Target, a protein phosphatase from Actinomycetota (possibly a single domain of it): MARSDPNAWTPGELRLTWVAGERLAVSNLPPRRSLTWLAGQGVTHVVNCRAMVQTWVTRDLVAERAVFGRSRVAHAPMWDLGRPQSPRLWRSAVRFAVLALDDPDAAVLVHCQQGRRRSILVTYAVLRMRGHSAEAASRLIADSRAEAQLVPAYLTSVERWLARTVTS

Starting binder, a nanobody of 113 residues: DVQLVESGGGLVQPGGSLRLSCAASESLSGVINMAWYRQGPGEQRELVAVILGNGNRLYADSVKGRFTISRDNAKNMVYLLMSNLRPEDTAVYYCNRGPSGPWGQGTQVTVSS

Predicted starting complex, target first:
């Protein structure tokens, strides 16, 4: 149908979810052709949560930087093993997203391969940093994206990081 | 709410050119993406071009090489220069800062065959 057109893509190739009220979106790995469309939807910043080797092989990070600009793309390189994730892998990308969202005209896309686990770690951390309780952040994610998985080790990794970075 | 007013449409022969303008009621920040969409009769609205806050310009393949998007932040203006127009470019053209934002009335472009 539209598959012979290099600009064509089908809705099933990109599974995009907006977190209600937050200018924050979650998706699977965007098809290369969808990046222009995502920019038109108002996405201004991207967090790519795929491991370094994964991004190198598929060159998604390179493509995202070419479309959005290098300063508008952050990398949180994580493997999806269900184990605790060191904040060194994702904390700068979380801070990048939080800072971007201070501008009311910004909108941040967070993605991994499936948009189910690694990107949820970052999304959860961003919501927490923006003032949501753990319960409220978890509920927003679950209500917004049915396929989201709130991996306990990942959320615990975020909570330990927040406990160390919050000043009282 | 930011109001966006499109203008510059009209009737043009195939191969002709038009320049569309989009005036914004508020200052356009350096972070905001601005886009042109179009909607032909009985069709869904489709993306034509995007200019990002950093100046990057992105185009649908159907218009690449023929259309140029630009912005003038000092004037709160976004432009679409359309060259080598074809009958299939006939549509109402809209500028927008994201589909969740308000849409203007648009400006009609008709390319007579």
């Amino acid at each position: 149908m539209a598959r012979s057109d290099p600009n064509a893509w089908t809705p099933g190739e990109l599974r995009l979810t907006w977190v209600a009220g937050e200018r924050l979106a979650v998706s699977n790995l965007p098809p290369r052709r969808s990046l222009t469309w995502l920019a038109g939807q108002g996405v201004t910043h991207v967090v790519n949560c795929r491991a370094m080797v994964q991004t190198w092989v598929t060159r998604d990070l390179v493509a995202e930087r070419a479309v959005f600009g290098r300063s508008r793309v952050a990398h949180a390189p994580m493997w999806d093993l269900g184990r605790p994730q060191s904040p060194r892998l994702w904390r700068s990308a979380v801070r990048f997203a939080v800072l971007a969202l201070d501008d009311p005209d910004a909108a941040v896309l967070v993605h991994c391969q499936q948009g189910r686990r690694r990107s949820i770690l970052v999304t959860y951390a961003v919501l927490r940093m923006r003032g949501h309780s753990a319960e409220a952040a978890s509920r927003l994610i679950a209500d917004s994206r049915a396929e989201a998985q709130l991996v306990p080790a990942y959320l615990t990794s975020v909570e330990r990081w927040l406990a160390r970075t919050v000043t009282s | 709410d930011v109001q966006l007013v499109e203008s510059g449409g009209g009737l043009v022969q195939p191969g002709g050119s038009l320049r569309l303008s989009c005036a914004a009621s508020e200052s356009l920040s350096g972070v905001i993406n601005m886009a042109w969409y179009r909607q032909g009769p009985g069709e869904q609205r489709e993306l034509v071009a995007v200019i990002l806050g950093n100046g990057n310009r992105l185009y649908a393949d159907s218009v690449k090489g023929r259309f140029t998007i630009s912005r003038d932040n000092a004037k709160n203006m976004v432009y679409l220069l359309m060259s080598n127009l074809r009958p299939e470019d006939t549509a109402v053209y809209y500028c927008n800062r994201g589909p969740s934002g308000p849409w203007g009335q648009g400006t009609q472009v008709t390319v007579s065959s």

The site on the target spanned two helical stretches, Thr36 to Gln41 and Ala66 to Phe68, along with nearby loops, one of them bearing the acidic Asp103 and Asp105. The binder's CDR1 and its CDR3 residue Arg97 met that acidic loop. CDR2 lay against the target's Val67 and Phe68, while Asn33 and the framework residue Tyr37 hydrogen bonded to the target backbone around Gly40.

Residues are numbered sequentially along each chain, without an antibody numbering scheme. All structures and binding changes here were computed, and none was measured in the lab. Each trial was built on, and compared with, the best design up to that point, called the incumbent.

## Trial 1: position 54

The first replacement was asparagine 54 to glycine, in CDR2. The asparagine had hydrogen bonded to the backbone of the target's Phe68. In the glycine variant, the predicted bond with the target was weaker than in the incumbent.

Gly54 made no lasting contact. Removing the amide side chain probably cost the loop an anchor, and the starting design stayed in place.

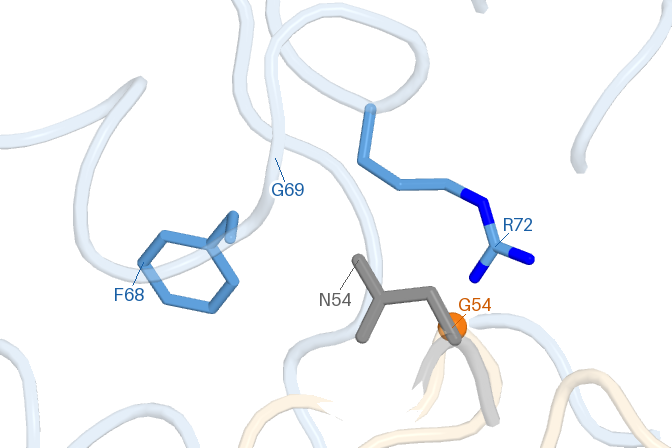
Asparagine 54 to glycine near the target's Phe68, Gly69 and Arg72, with the old side chain in gray, the new residue in orange and target residues in blue. The close-ups each come from a single predicted structure, whose polar contacts are dashed; some don't hold up in repeat predictions, and the text doesn't count them.

## Trial 2: position 32

In CDR1, isoleucine 32 was changed to alanine. The isoleucine had rested against the target's Asp105. Applied to the incumbent, this replacement was predicted to favor binding.

Ala32 kept that contact, and the binder's Ser29 gained a hydrogen bond to the target's Asp103 and closer contact with Asp105. The smaller side chain may have let CDR1 settle against the acidic loop. This variant became the incumbent.

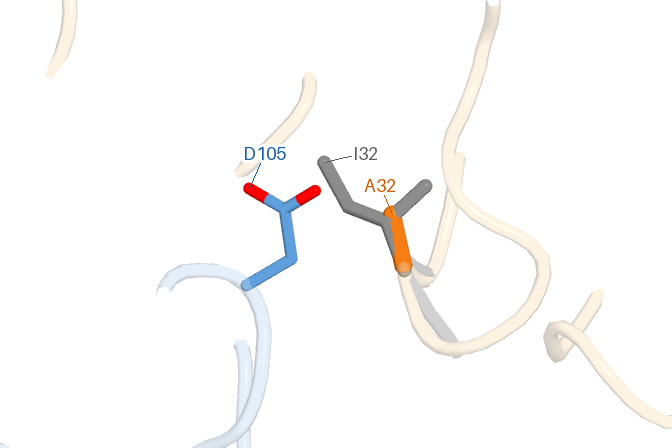
Isoleucine 32 to alanine, beside the target's Asp105.

## Trial 3: position 30

Next came glycine 30 to alanine, at a CDR1 position whose backbone had hydrogen bonded to the target's Arg72. The replacement was worth a look because it left predicted binding about where it was.

Ala30 only grazed Arg72, which suggested that the hydrogen bond had contributed little. The incumbent kept its glycine.

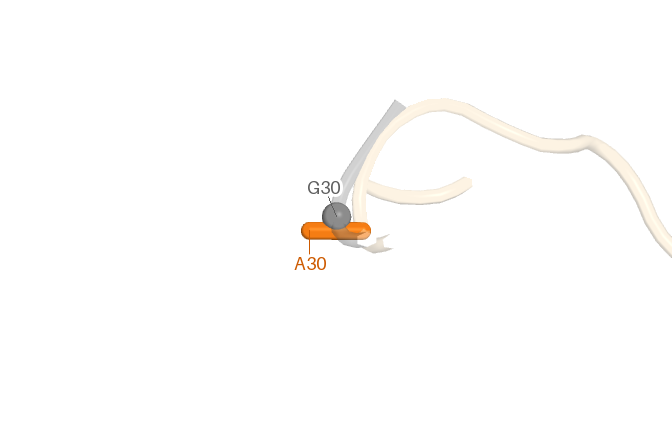
Glycine 30 to alanine, with no target residue near enough to be drawn.

## Trial 4: position 53

This trial changed glycine 53 to tyrosine in CDR2, where the glycine had only brushed the target's Arg72. Predicted affinity for the variant went down.

Tyr53 lay against Arg72, normally a reasonable partner for an aromatic ring, so the contacts did not explain the loss. The loop may have needed glycine's backbone freedom. The replacement was dropped.

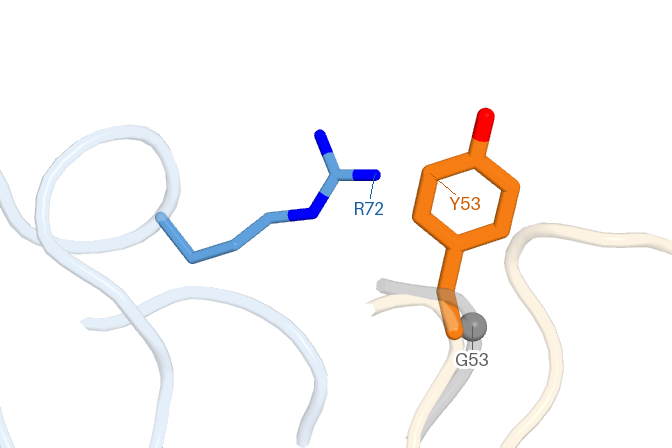
Glycine 53 to tyrosine, next to the target's Arg72.

## Trial 5: positions 30 and 52

Two replacements came together, glycine 30 to aspartate and leucine 52 to tyrosine. The glycine's backbone had bonded to the target's Arg72, and the leucine had leaned on its Phe68. In comparison to the incumbent, the binder carrying both showed a large loss of predicted affinity.

The variant could not be placed reliably on the target. An added negative charge near the acidic loop or a bulkier ring against Phe68 could have been responsible, and neither replacement was kept.

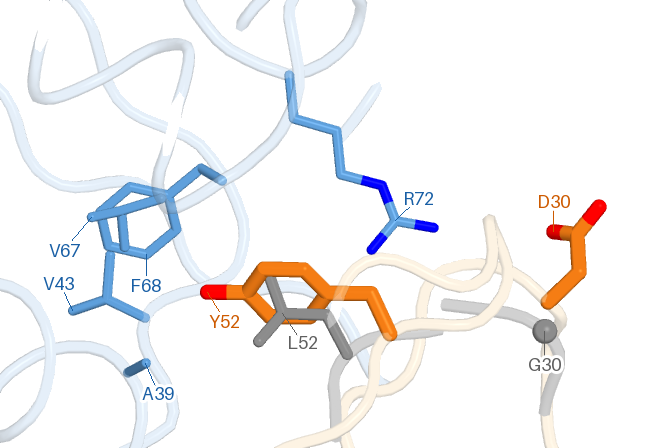
Leucine 52 to tyrosine and glycine 30 to aspartate, with the target's Ala39, Val43, Val67, Phe68 and Arg72.

## Trial 6: position 99

In CDR3, proline 99 was changed to leucine. The proline had sat against the target's Gln41. Under this replacement, predicted affinity went up.

Leu99 reached the target's Trp18, Gly42 and Ala107 and formed a backbone-to-backbone hydrogen bond with Gln41, although the framework's Leu47 lost touch with the target's Gly40. Leucine offers both a longer nonpolar side chain and the backbone NH that proline lacks, and both plausibly helped. The new incumbent carried Ala32 and Leu99.

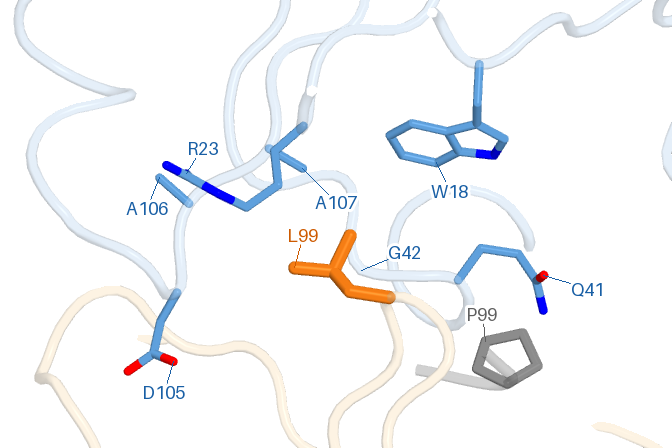
Proline 99 to leucine, with the old binder laid onto the new pose, among target residues including Trp18, Gln41, Gly42 and Ala107.

## Trial 7: positions 31 and 98

This trial paired valine 31 to alanine with glycine 98 to tyrosine. The valine had nestled among the target's Thr44, Asp103 and Ala106, while the glycine had skimmed its Gly40, Gln41 and Gly42. In the double variant, the modelled bond with the target was far weaker than in the incumbent.

Ala31 retained only Asp103, Tyr98 pressed on Gly42, and the binder's Leu47 regained Gly40. Lost packing at 31 and crowding at 98 were both plausible causes. The pair was discarded.

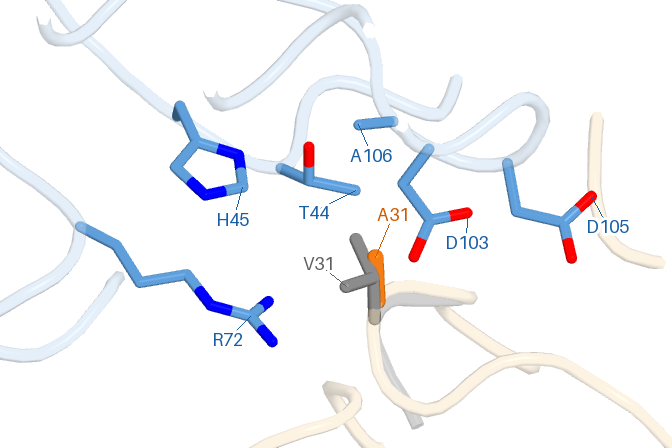
Valine 31 to alanine, among target residues including Thr44, Asp103 and Ala106.

## Trial 8: position 30

The replacement here was glycine 30 to serine. In the current incumbent, the glycine made only glancing contact with the target's Arg72. Applied to that design, serine was predicted to be roughly binding-neutral.

Ser30 touched Arg72 just as lightly, and the binder's Ser29 lost its backbone hydrogen bond to the target's Asp105 at no evident cost. Position 30 seemed to tolerate small, uncharged residues without profiting from them. The incumbent stood.

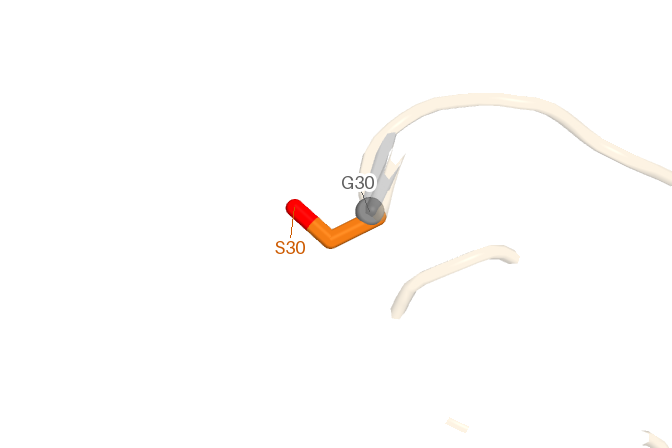
Glycine 30 to serine, with no target residue within drawing distance.

## Trial 9: positions 29 and 54

The next variant combined serine 29 to glycine with asparagine 54 to lysine. The serine had hydrogen bonded to the target's Asp103 and, through its backbone, to Asp105, and the asparagine to the backbone of Phe68. The pair was worth a look because it sharply impaired predicted binding.

Gly29 hardly reached Asp105, and Lys54 lay against the target's Arg72, another positive side chain. Two loops had lost hydrogen bonds at once, so the cost could not be divided between them. Neither replacement was carried forward.

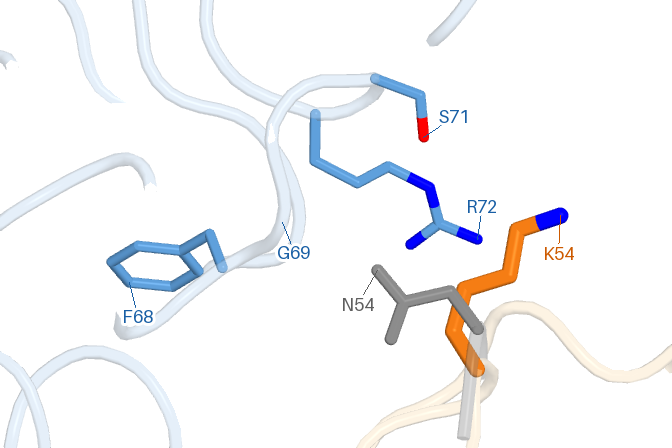
Asparagine 54 to lysine, near the target's Phe68, Gly69, Ser71 and Arg72.

## Trial 10: position 54

The replacement of asparagine 54 to glycine was repeated, now alongside Ala32 and Leu99. The asparagine still bonded to the backbone of the target's Phe68. Predicted affinity for the variant went down.

Gly54 merely brushed the target's Arg72, and a new contact between the binder's Leu52 and the target's Ala39 did not compensate. The same result in two backgrounds strengthened the case for that hydrogen bond, and Asn54 remained.

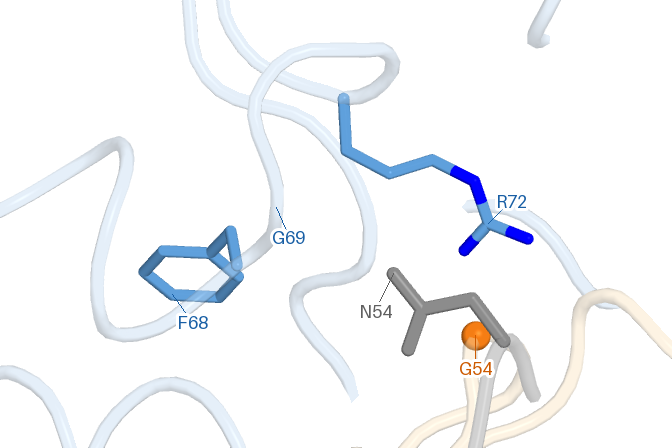
Asparagine 54 to glycine, with the target's Phe68, Gly69 and Arg72.

## Trial 11: positions 29 and 52

This trial joined serine 29 to glutamate with leucine 52 to phenylalanine. The serine had engaged the target's Asp103 and Asp105, and the leucine its Phe68. Compared with the incumbent, the binder carrying both showed a steep loss of computed affinity.

No trustworthy arrangement of the complex emerged. Glutamate may have been repelled by the two aspartates, or the ring may have fitted poorly at 52. The incumbent was unchanged.

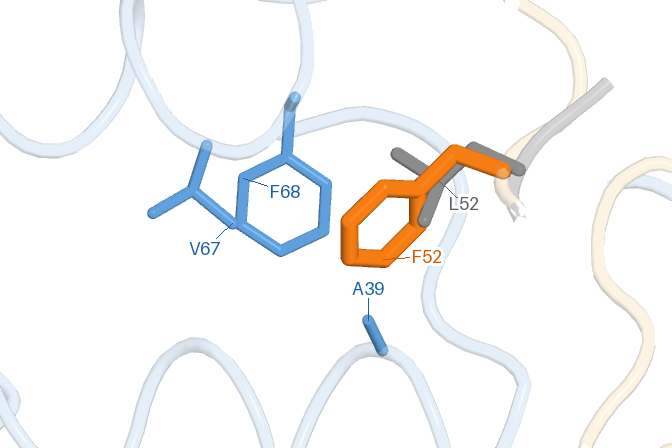
Leucine 52 to phenylalanine, with the variant laid onto the earlier design's pose, beside the target's Ala39, Val67 and Phe68.

## Trial 12: position 28

In CDR1, leucine 28 was changed to phenylalanine. The leucine had made no consistent contact with the target. Under this replacement, predicted affinity held about steady.

Phe28 just reached the target's Asp105, apparently too far out on the rim to matter. It was not adopted from this trial.

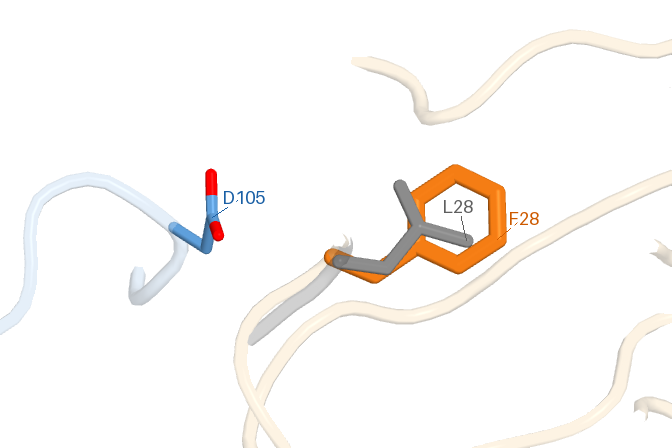
Leucine 28 to phenylalanine, near the target's Asp105.

## Trial 13: positions 28 and 101

Here leucine 28 to phenylalanine was accompanied by glycine 101 to arginine, in CDR3. Neither original residue had held on to the target. In this variant, the predicted bond with the target was stronger than in the incumbent.

Phe28 grazed the target's Asp105, and Arg101 lightly touched Pro104 and Asp105. Such faint contacts explained little, though a positive charge near the acidic loop may have helped. Since Phe28 alone had been neutral, the gain appeared to need Arg101, either by itself or with Phe28. Both joined the incumbent.

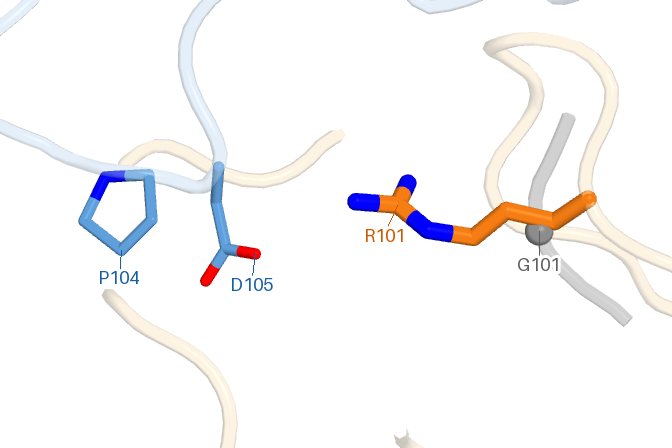
Glycine 101 to arginine, near the target's Pro104 and Asp105.

## Trial 14: position 52

This replacement was leucine 52 to arginine, at the CDR2 position that had rested on the target's Phe68. Applied to the incumbent, it was predicted to disfavor binding strongly.

Arg52 lay along the target's Val67 and Phe68 and hydrogen bonded to both backbones. However, the binder shifted, its Asn54 losing the bond to Phe68 and its Leu58 leaving Val67. The larger side chain seemed to have made contacts at its neighbors' expense, and Leu52 was retained.

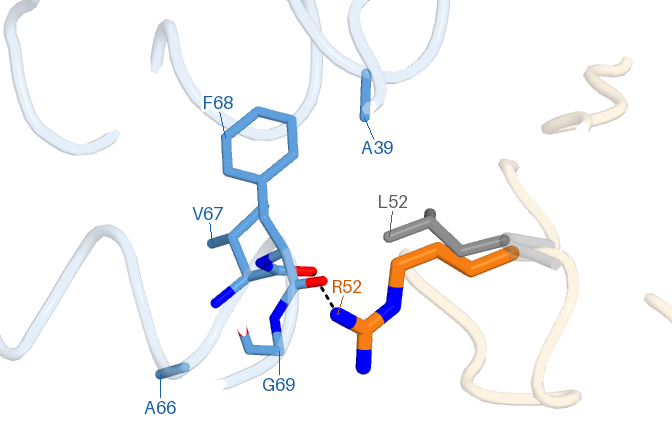
Leucine 52 to arginine, among target residues including Val67 and Phe68.

## Trial 15: positions 31 and 99

This variant carried valine 31 to aspartate and leucine 99 to tyrosine. The valine had contacted the target's Thr44, Asp103 and Ala106. The leucine had touched its Trp18, Arg23, Gly42 and Ala107 while bonding to the Gln41 backbone. The pair was worth a look because it greatly impaired predicted binding.

Asp31 formed a salt bridge with the target's Arg72 but sat close to the like-charged Asp103 and left Thr44 and Ala106. Tyr99 kept Trp18, Arg23 and the Gln41 bond but gave up Gly42 and Ala107. New hydrogen bonds from Tyr99 and Arg101 to the target backbone, at Arg23 and Pro104 respectively, did not rescue the variant. Repulsion or lost packing could have explained the drop, and both replacements were rejected.

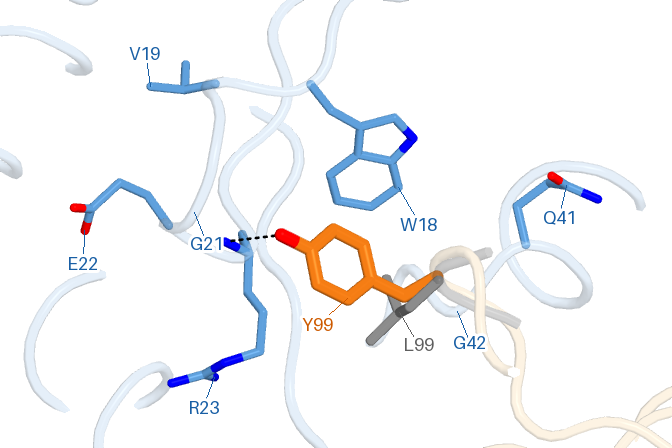
Leucine 99 to tyrosine, among target residues including Trp18, Arg23, Gln41 and Gly42.

## The resulting design

The best design overall came from trial 13 and differed from the start by Phe28, Ala32, Leu99 and Arg101. Its interface was modelled with confidence, and its predicted binding was far better than the starting nanobody's.

Final sequence: DVQLVESGGGLVQPGGSLRLSCAASESFSGVANMAWYRQGPGEQRELVAVILGNGNRLYADSVKGRFTISRDNAKNMVYLLMSNLRPEDTAVYYCNRGLSRPWGQGTQVTVSS

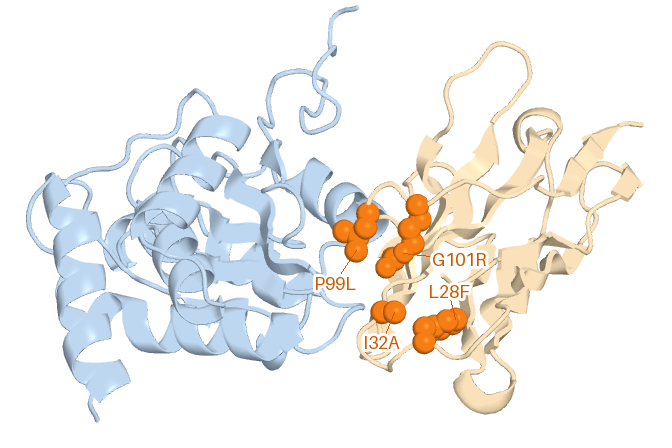
The whole final complex, with the target in pale blue, the binder in pale orange and the side chains that differ from the start as orange spheres.

## What this target wants

At the target's acidic loop, the predictions favored a small alanine at binder position 32, with Ser29 hydrogen bonding to the aspartates and Arg97 forming a salt bridge to Asp105. Val31 supplied nonpolar packing, and Arg101 was favorable at least in the company of Phe28. Along the helices, the best design kept Asn33, Tyr37, Asn54 and Asn56 bonded to the target backbone, with Leu47, Val50, Leu52 and Leu58 providing nonpolar contact. Of these, only Leu52 and Asn54 were probed, and the predictions favored keeping both. At 99 they favored leucine, with its free backbone NH and its reach toward the target's Trp18 and Ala107.

The predictions argued against removing the side chain at 54, adding a ring at 53 or placing arginine at 52. Acidic residues at 29 to 31, glycine at 29, alanine at 31, lysine at 54 and aromatic rings at 52, 98 or 99 deserve caution, although each appeared only in a double variant. Extra contacts were not enough in themselves, especially where they displaced existing ones.